A Nanobody Against a Streptomyces Mrr Domain Protein

A tyrosine in a helical stretch of the target, neighbored by strands rich in aromatic side chains, was the landmark of this binding site. The target was a restriction endonuclease type IV Mrr domain-containing protein from Streptomyces, possibly just one domain of it, and the binder was a nanobody. Every structure and every effect on binding described here came from computation rather than experiment.

Target sequence: MYASVDDVITALGRGGFDCKVTLRNENKFGSDATCEVQHRQTTVYNKISVLSTSRFSRDEVGDSIATGRRAYGQTFVAAGNWFIWVSPSVYAHDMAAALPGSVVLEPLPLKEK

Starting nanobody: QVQLVESGGGLVQPGRSLRLSCAASGYTLSGNFVAWYRQAPGKQRELVASIILYDITRYADSVKGRFTISRDNGKNTVYLQMNSLKPEDTAVYYCNVFGLPYWGQGTQVTVSS

Computed backbone of the complex, before any changes:
Amino acid sequence: MYASVDDVITALGRGGFDCKVTLRNENKFGSDATCEVQHRQTTVYNKISVLSTSRFSRDEVGDSIATGRRAYGQTFVAAGNWFIWVSPSVYAHDMAAALPGSVVLEPLPLKEK
Amino acid sequence: QVQLVESGGGLVQPGRSLRLSCAASGYTLSGNFVAWYRQAPGKQRELVASIILYDITRYADSVKGRFTISRDNGKNTVYLQMNSLKPEDTAVYYCNVFGLPYWGQGTQVTVSS
Repeated sequence: MYASVDDVITALGRGGFDCKVTLRNENKFGSDATCEVQHRQTTVYNKISVLSTSRFSRDEVGDSIATGRRAYGQTFVAAGNWFIWVSPSVYAHDMAAALPGSVVLEPLPLKEK
Repeated sequence: QVQLVESGGGLVQPGRSLRLSCAASGYTLSGNFVAWYRQAPGKQRELVASIILYDITRYADSVKGRFTISRDNGKNTVYLQMNSLKPEDTAVYYCNVFGLPYWGQGTQVTVSS
């Protein structure tokens, strides 16, 4: 569990990824940020969301992640109360390696066929 | 304080067009994942269209080719252009930001002769 996007950014930095913040939002629902890592001669974007544990259950966090995988068709790195969209998605496993307890979650189809 | 306000709905004849707007205050939409959903009476809320970073878009099959999602980062607003409207498009339309579990009042779209 992380308290804010700053915890995620710190963990990435500890893993060798200096993620420079370009956008930040903070509110009663939690915090989110976009930050950029220079990795393998490219810019890797991390869109980070950390949901408030006082406002959301584990199931609600899981439902939010599933929505992102299904509604947006994207790859996420996730654990606990937080998730990251990593772009390009080929680098999702590299970011996950810096984030203890995280998993890489592949897209889900828009509707079950 | 975060607010999402949908507008632009109305009563129109089949075949006509409407443009919906989703304006945010207290929250930055640029760089975030935004989706339009709709809910007809007695039905589950369903995804209509989504937009992510780099303006990559996704559409439900029932609206593909007729609806276009776009954003104007300068106005902190996301749009849904709805062309060739059909009676089955009748619903309350909502915008939602991924990672932000907030729903506004929506905007009613009614398509009838």

Residues are numbered sequentially along each chain, without an antibody numbering scheme. In the starting model, the target's Tyr72 was surrounded by binder residues from all three loops: Phe33 and Ala35 of CDR1, Ser50, Ile52 and Arg58 of CDR2, and Phe98 of CDR3. Each candidate was made by editing the incumbent, the best design up to that point, and was compared with it.

The edit I52T was made in CDR2, and the predicted outcome for binding was an improvement. Isoleucine had rested on the target's Tyr72, whereas threonine lay against its Gln74. A smaller, polar side chain plausibly suited the glutamine and left neighbors room to settle: binder Tyr54 reached target Trp85 and binder Phe98 reached target Thr67, although some peripheral contacts were lost. This candidate became the incumbent.

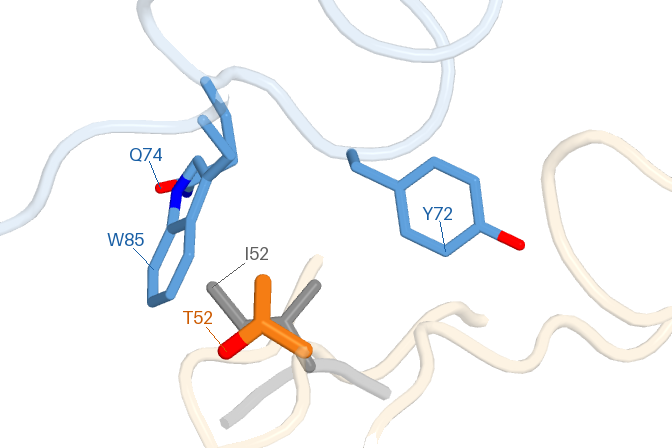
I52T beside target Tyr72, Gln74 and Trp85, with the old side chain gray, the new one orange and target residues blue. In every panel, a dashed line is a polar contact in that particular model; only those that persist from model to model count as bonds in the text.

After S50W, also in CDR2, the predicted affinity was much lower. Serine had packed on the target's Tyr72 while forming a hydrogen bond to the backbone of its Ala71. Tryptophan kept only the packing, the pose shifted, and binder Ala35 lost its backbone hydrogen bond to Tyr72. The position apparently had room for a hydroxyl but not an indole, and serine stayed.

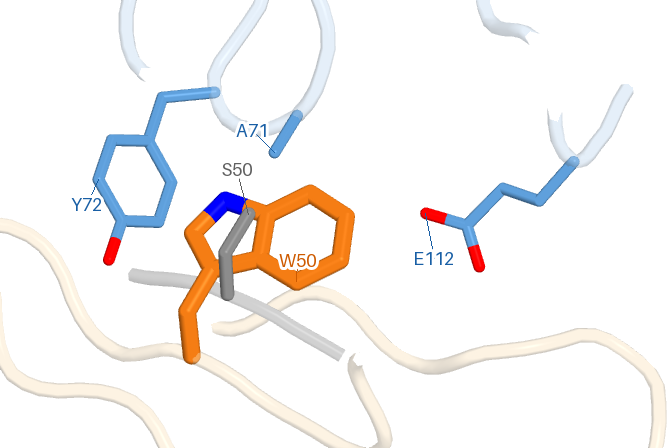
S50W with target Ala71, Tyr72 and Glu112.

The F33I variant, edited in CDR1, seemed in the model to bind far less strongly than the incumbent. Phenylalanine had lain against both Tyr72 and Trp85 of the target, but with isoleucine no reliable binding arrangement emerged. Since both side chains are hydrophobic, the loss suggested that shape mattered here, and the flat ring was kept.

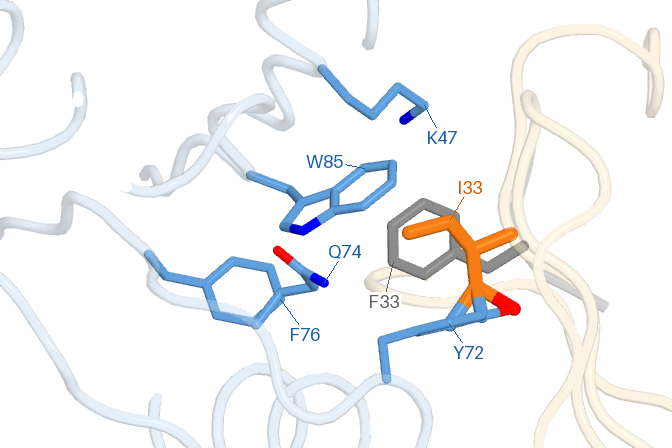
F33I with target Lys47, Tyr72, Gln74, Phe76 and Trp85.

When L53D was introduced in CDR2, the computed verdict was impaired binding. Leucine had covered the target's Thr34 and Trp85, whereas aspartate only grazed these and the nearby Lys47. A short carboxylate is costly to strip of water and a poor cover for an indole, and the lysine apparently offered too little compensation. Leucine was retained.

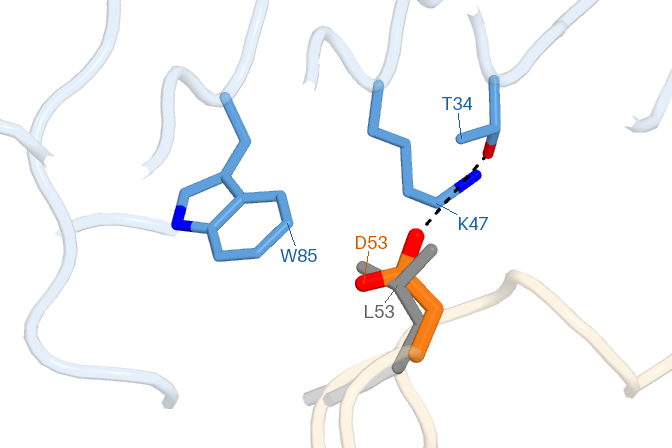
L53D with target Thr34, Lys47 and Trp85.

Modelled engagement of the target by the V34I variant persisted essentially unchanged. Both valine and isoleucine at this CDR1 position made only glancing contact with the target's Tyr72, so the added carbon had little to act on. The incumbent stood.

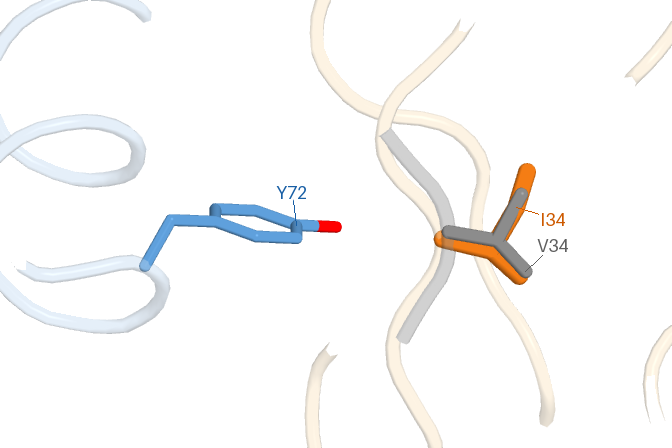
V34I near target Tyr72.

Computationally, the binder carrying Y102D bound comparably to the incumbent. At this CDR3 position, aspartate lay against the target's Phe29 as tyrosine had, and binder Asn32 gained a hydrogen bond to target Lys47. Tolerance of so different a side chain suggested that the ring contributed little. The edit was not adopted.

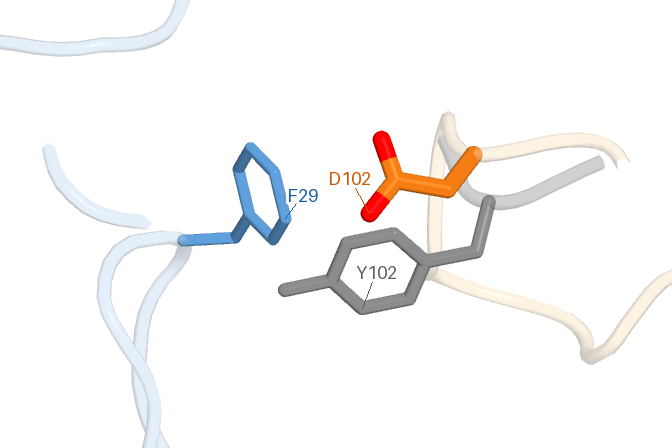
Y102D beside target Phe29.

The edits F33W and Y54L were made together, and the predicted outcome was a decline. Tryptophan kept the contacts with target Tyr72 and Trp85 and added Lys47, Gln74 and Phe76, while leucine met target Tyr45 and Trp85 as tyrosine had. Wider contact was therefore no guarantee of a better fit. The indole may have been crowded, but the loss could not be assigned to either edit, and neither was kept.

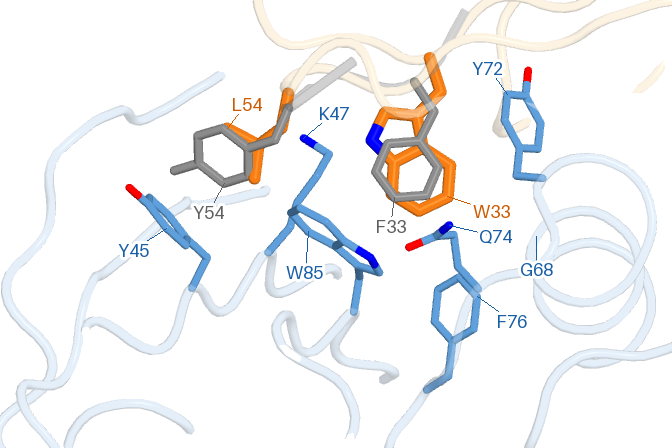
F33W and Y54L with target Tyr45, Lys47, Gly68, Tyr72, Gln74, Phe76 and Trp85.

After F33N and R58A, the predicted affinity was far lower, and the model could not place the binder with confidence. One edit replaced the ring against target Tyr72 and Trp85 with a small amide. The other removed an arginine that had formed hydrogen bonds to the target backbone at Arg70 and Leu108 and packed on Gly73 and Leu110. Either loss might have sufficed, and both edits were dropped.

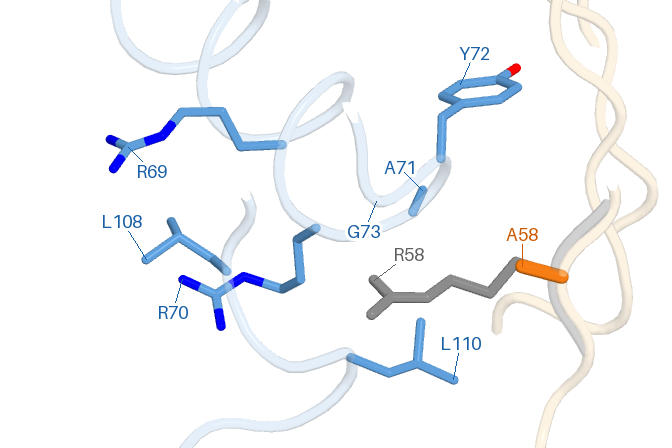
R58A, with the variant laid onto the earlier design's pose, near target Arg70, Gly73, Leu108 and Leu110.

The F33L variant appeared in the prediction to bind less strongly than the incumbent. Leucine still reached the target's Tyr72 and Trp85 and formed a backbone hydrogen bond to Tyr72. However, binder Thr52 left target Gln74, and binder Phe98 left target Ser64 and Thr67. Leucine, which branches farther from the backbone than isoleucine, seemed a closer but still incomplete substitute for the ring. Phenylalanine stayed.

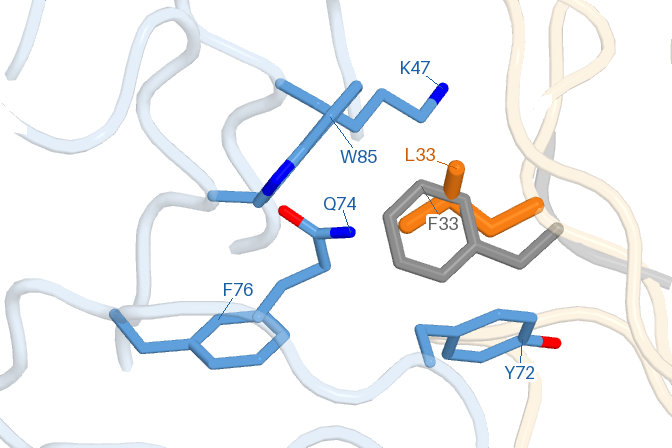
F33L with target Lys47, Tyr72, Gln74, Phe76 and Trp85.

With F33L and T52S introduced together, the computed verdict was impairment. Leucine made the same contacts as before, while serine, lacking threonine's methyl group, found no lasting partner in place of target Gln74. Because F33L alone had already fared worse, this showed only that serine did not rescue it. The incumbent was unchanged.

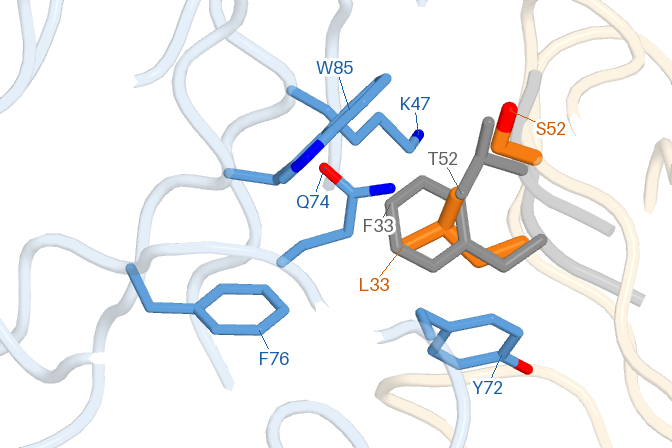
F33L and T52S with target Lys47, Tyr72, Gln74, Phe76 and Trp85.

Predicted engagement of the target by the G99L variant intensified. Glycine at this CDR3 position had scarcely brushed the target's Leu51 and Ser64, whereas leucine packed against its Leu51 and Phe83. The new side chain probably covered a hydrophobic patch that had gone unused, and it may also have steadied the loop. This candidate became the incumbent.

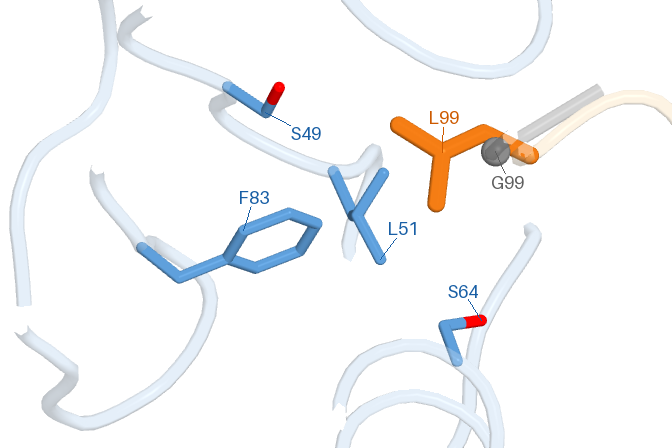
G99L with target Ser49, Leu51, Ser64 and Phe83.

Computationally, the binder carrying Y54N compared favorably with the incumbent. Asparagine preserved the packing that this CDR2 position had made on the target's Tyr45 and Trp85, and it added a hydrogen bond to the target's Ser87. A compact amide can lie against aromatic rings while pairing with a hydroxyl, which likely explained the gain. The edit was carried forward.

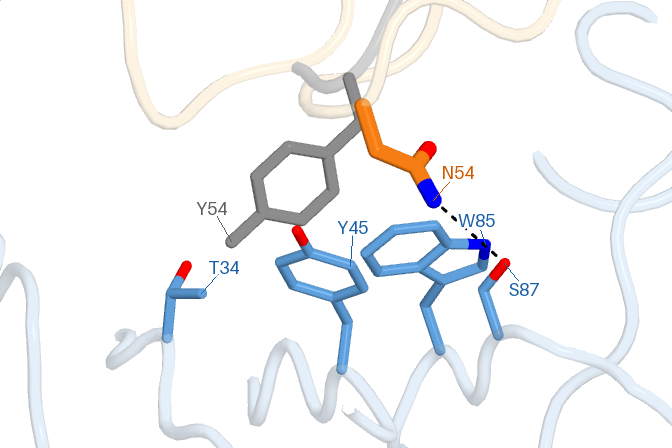
Y54N with target Thr34, Tyr45, Trp85 and Ser87.

The edit A35V was made in CDR1, and the predicted outcome was a steep decline. Valine still touched the target's Tyr72 but lost the backbone hydrogen bond that alanine had made to it. Binder Asn54 and Arg58 also lost their hydrogen bonds to target Ser87 and Leu108, despite new bonds elsewhere. The added bulk probably displaced the tyrosine from its close fit, and alanine was kept.

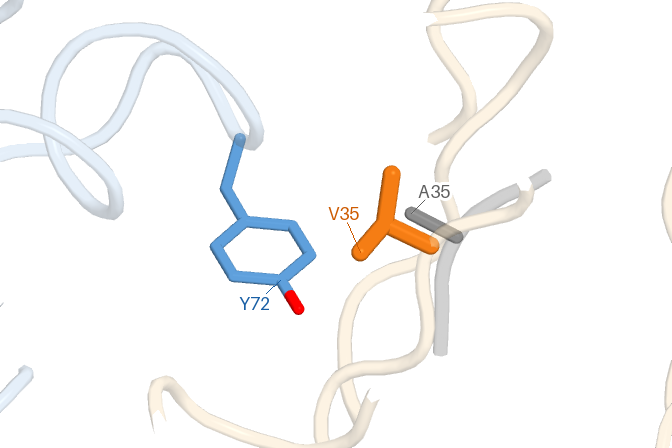
A35V against target Tyr72.

After L99F, the predicted affinity was lower. In the incumbent, binder Leu99 lay on the target's Phe83, and phenylalanine extended this contact to target Ser49 and Leu51. The contacts alone did not explain the decline, though a rigid ring may have fitted less comfortably. Leucine remained.

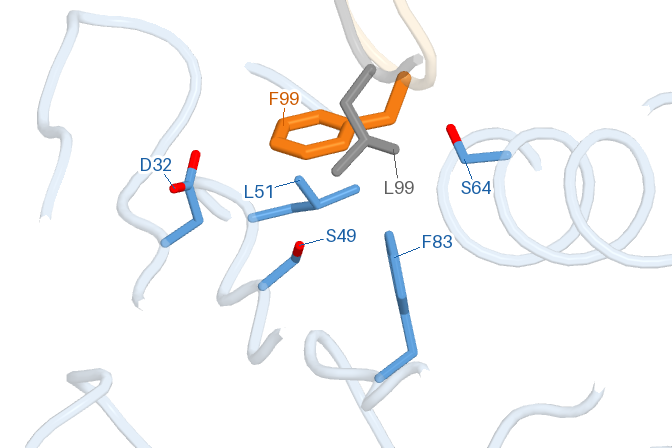
L99F with target Asp32, Ser49, Leu51, Ser64 and Phe83.

The variant with L53F and Y102L seemed in the model to bind less strongly than the incumbent. At binder position 53, phenylalanine kept target Lys47 and Trp85 but exchanged Tyr45 for Thr34 and Asn46, and the neighboring binder Asn54 lost its hydrogen bond to target Ser87. Leucine at 102 no longer held contact with target Phe29. The earlier tolerance at 102 pointed toward the bulkier residue 53 as the cause, without isolating it. Neither edit was kept.

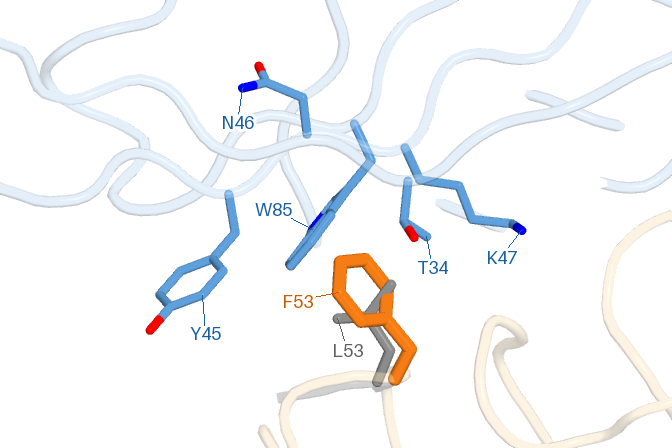
L53F with target Thr34, Tyr45, Asn46, Lys47 and Trp85.

When F33V was introduced, the computed verdict was severe impairment. Valine touched the target's Tyr72 but no longer reached its Trp85. Binder Ala35 and Ser50 also lost their hydrogen bonds to target Tyr72 and Ala71, as other binder residues moved onto the tyrosine. Like isoleucine, valine branches next to the backbone, a shape that seemed especially ill suited here. The incumbent stood.

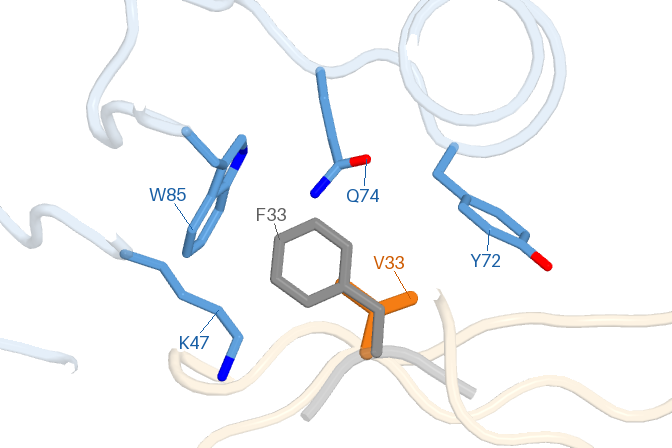
F33V with target Lys47, Tyr72, Gln74 and Trp85.

Modelled engagement by the variant with A35L and Y102F waned sharply. Leucine packed on the target's Tyr72 but, like valine, forfeited the backbone hydrogen bond, while phenylalanine met target Phe29 just as tyrosine had. Given the result for A35V, crowding at binder position 35 was the likelier cause. Both edits were discarded.

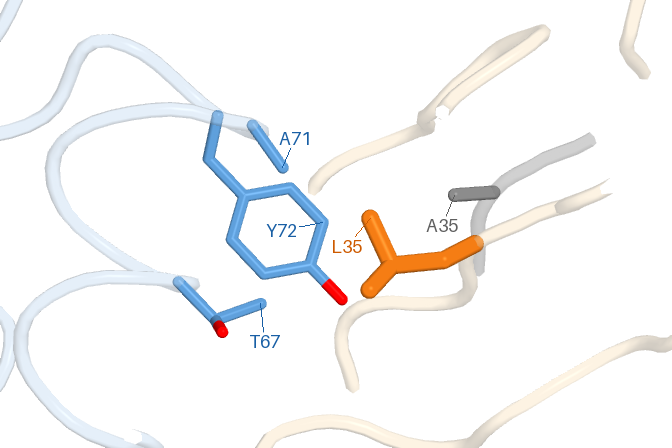
A35L with target Thr67, Ala71 and Tyr72.

Computationally, the binder carrying Y27R and F98Y compared favorably with the incumbent. In CDR1, tyrosine had only skimmed the target, whereas arginine packed on its Asn25 and formed a hydrogen bond to the backbone of its Glu26. In CDR3, tyrosine kept phenylalanine's packing on target Ser64, Thr67, Gly68, Tyr72 and Phe76, gave up Phe83, and gained a hydrogen bond to the Ser64 backbone. Both edits supplied donors suited to backbone carbonyls, but their contributions could not be separated. Both were carried forward.

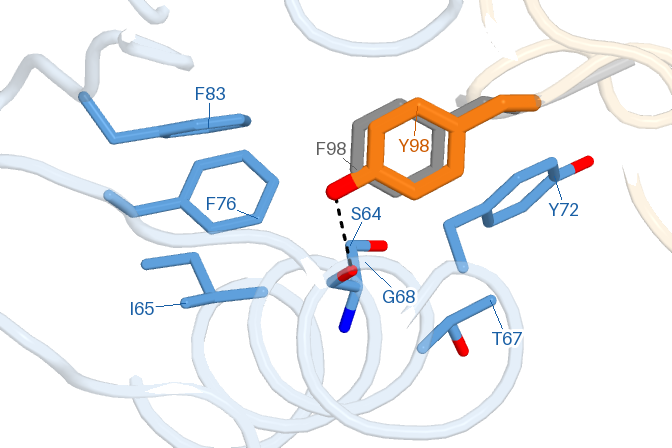
F98Y with target Ser64, Ile65, Thr67, Gly68, Tyr72, Phe76 and Phe83.

That candidate was the best overall. It combined Y27R, I52T, Y54N, F98Y and G99L, had a confidently modelled interface, and was predicted to bind far better than the starting nanobody.

Final nanobody: QVQLVESGGGLVQPGRSLRLSCAASGRTLSGNFVAWYRQAPGKQRELVASITLNDITRYADSVKGRFTISRDNGKNTVYLQMNSLKPEDTAVYYCNVYLLPYWGQGTQVTVSS

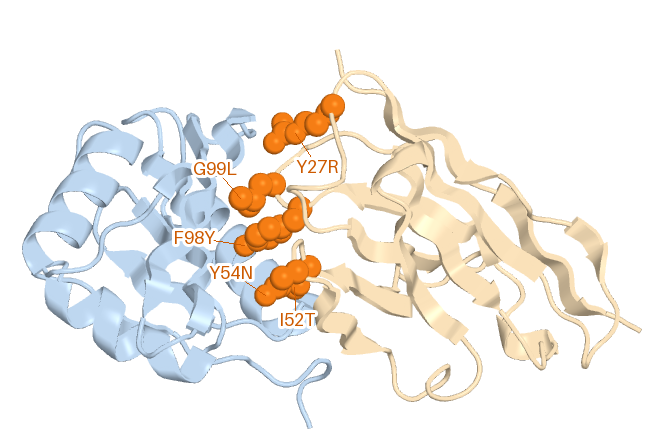
The whole final complex, with the target pale blue, the binder pale orange and the side chains that differ from the start as orange spheres.

The predictions favored, above all, a close fit around the target's Tyr72. On the binder, this meant phenylalanine at 33 to span that tyrosine and Trp85, alanine at 35 to allow a backbone hydrogen bond, and serine at 50 to reach the target's Ala71 backbone. Binder Arg58 and the ring at 98 flanked this core, although neither was edited alone.

Around the core, the predictions favored moderate hydrophobic side chains and well-placed polar groups. Leucine suited binder position 53, against target Trp85, and position 99, against target Phe83. Threonine at 52 suited target Gln74, and asparagine at 54 suited target Ser87. Arginine at 27 and tyrosine at 98 were favored as a pair, both forming hydrogen bonds to the target backbone, while binder positions 34 and 102 showed little preference in the single edits tried.

The changes to avoid, by these predictions, were added bulk at 35 or 50, loss of the phenyl ring at 33 (especially to valine or isoleucine), aspartate at 53 and phenylalanine at 99. A side chain that touched more of the target was not necessarily better, and the favored edits were those that added packing or a hydrogen bond while preserving the fit around Tyr72.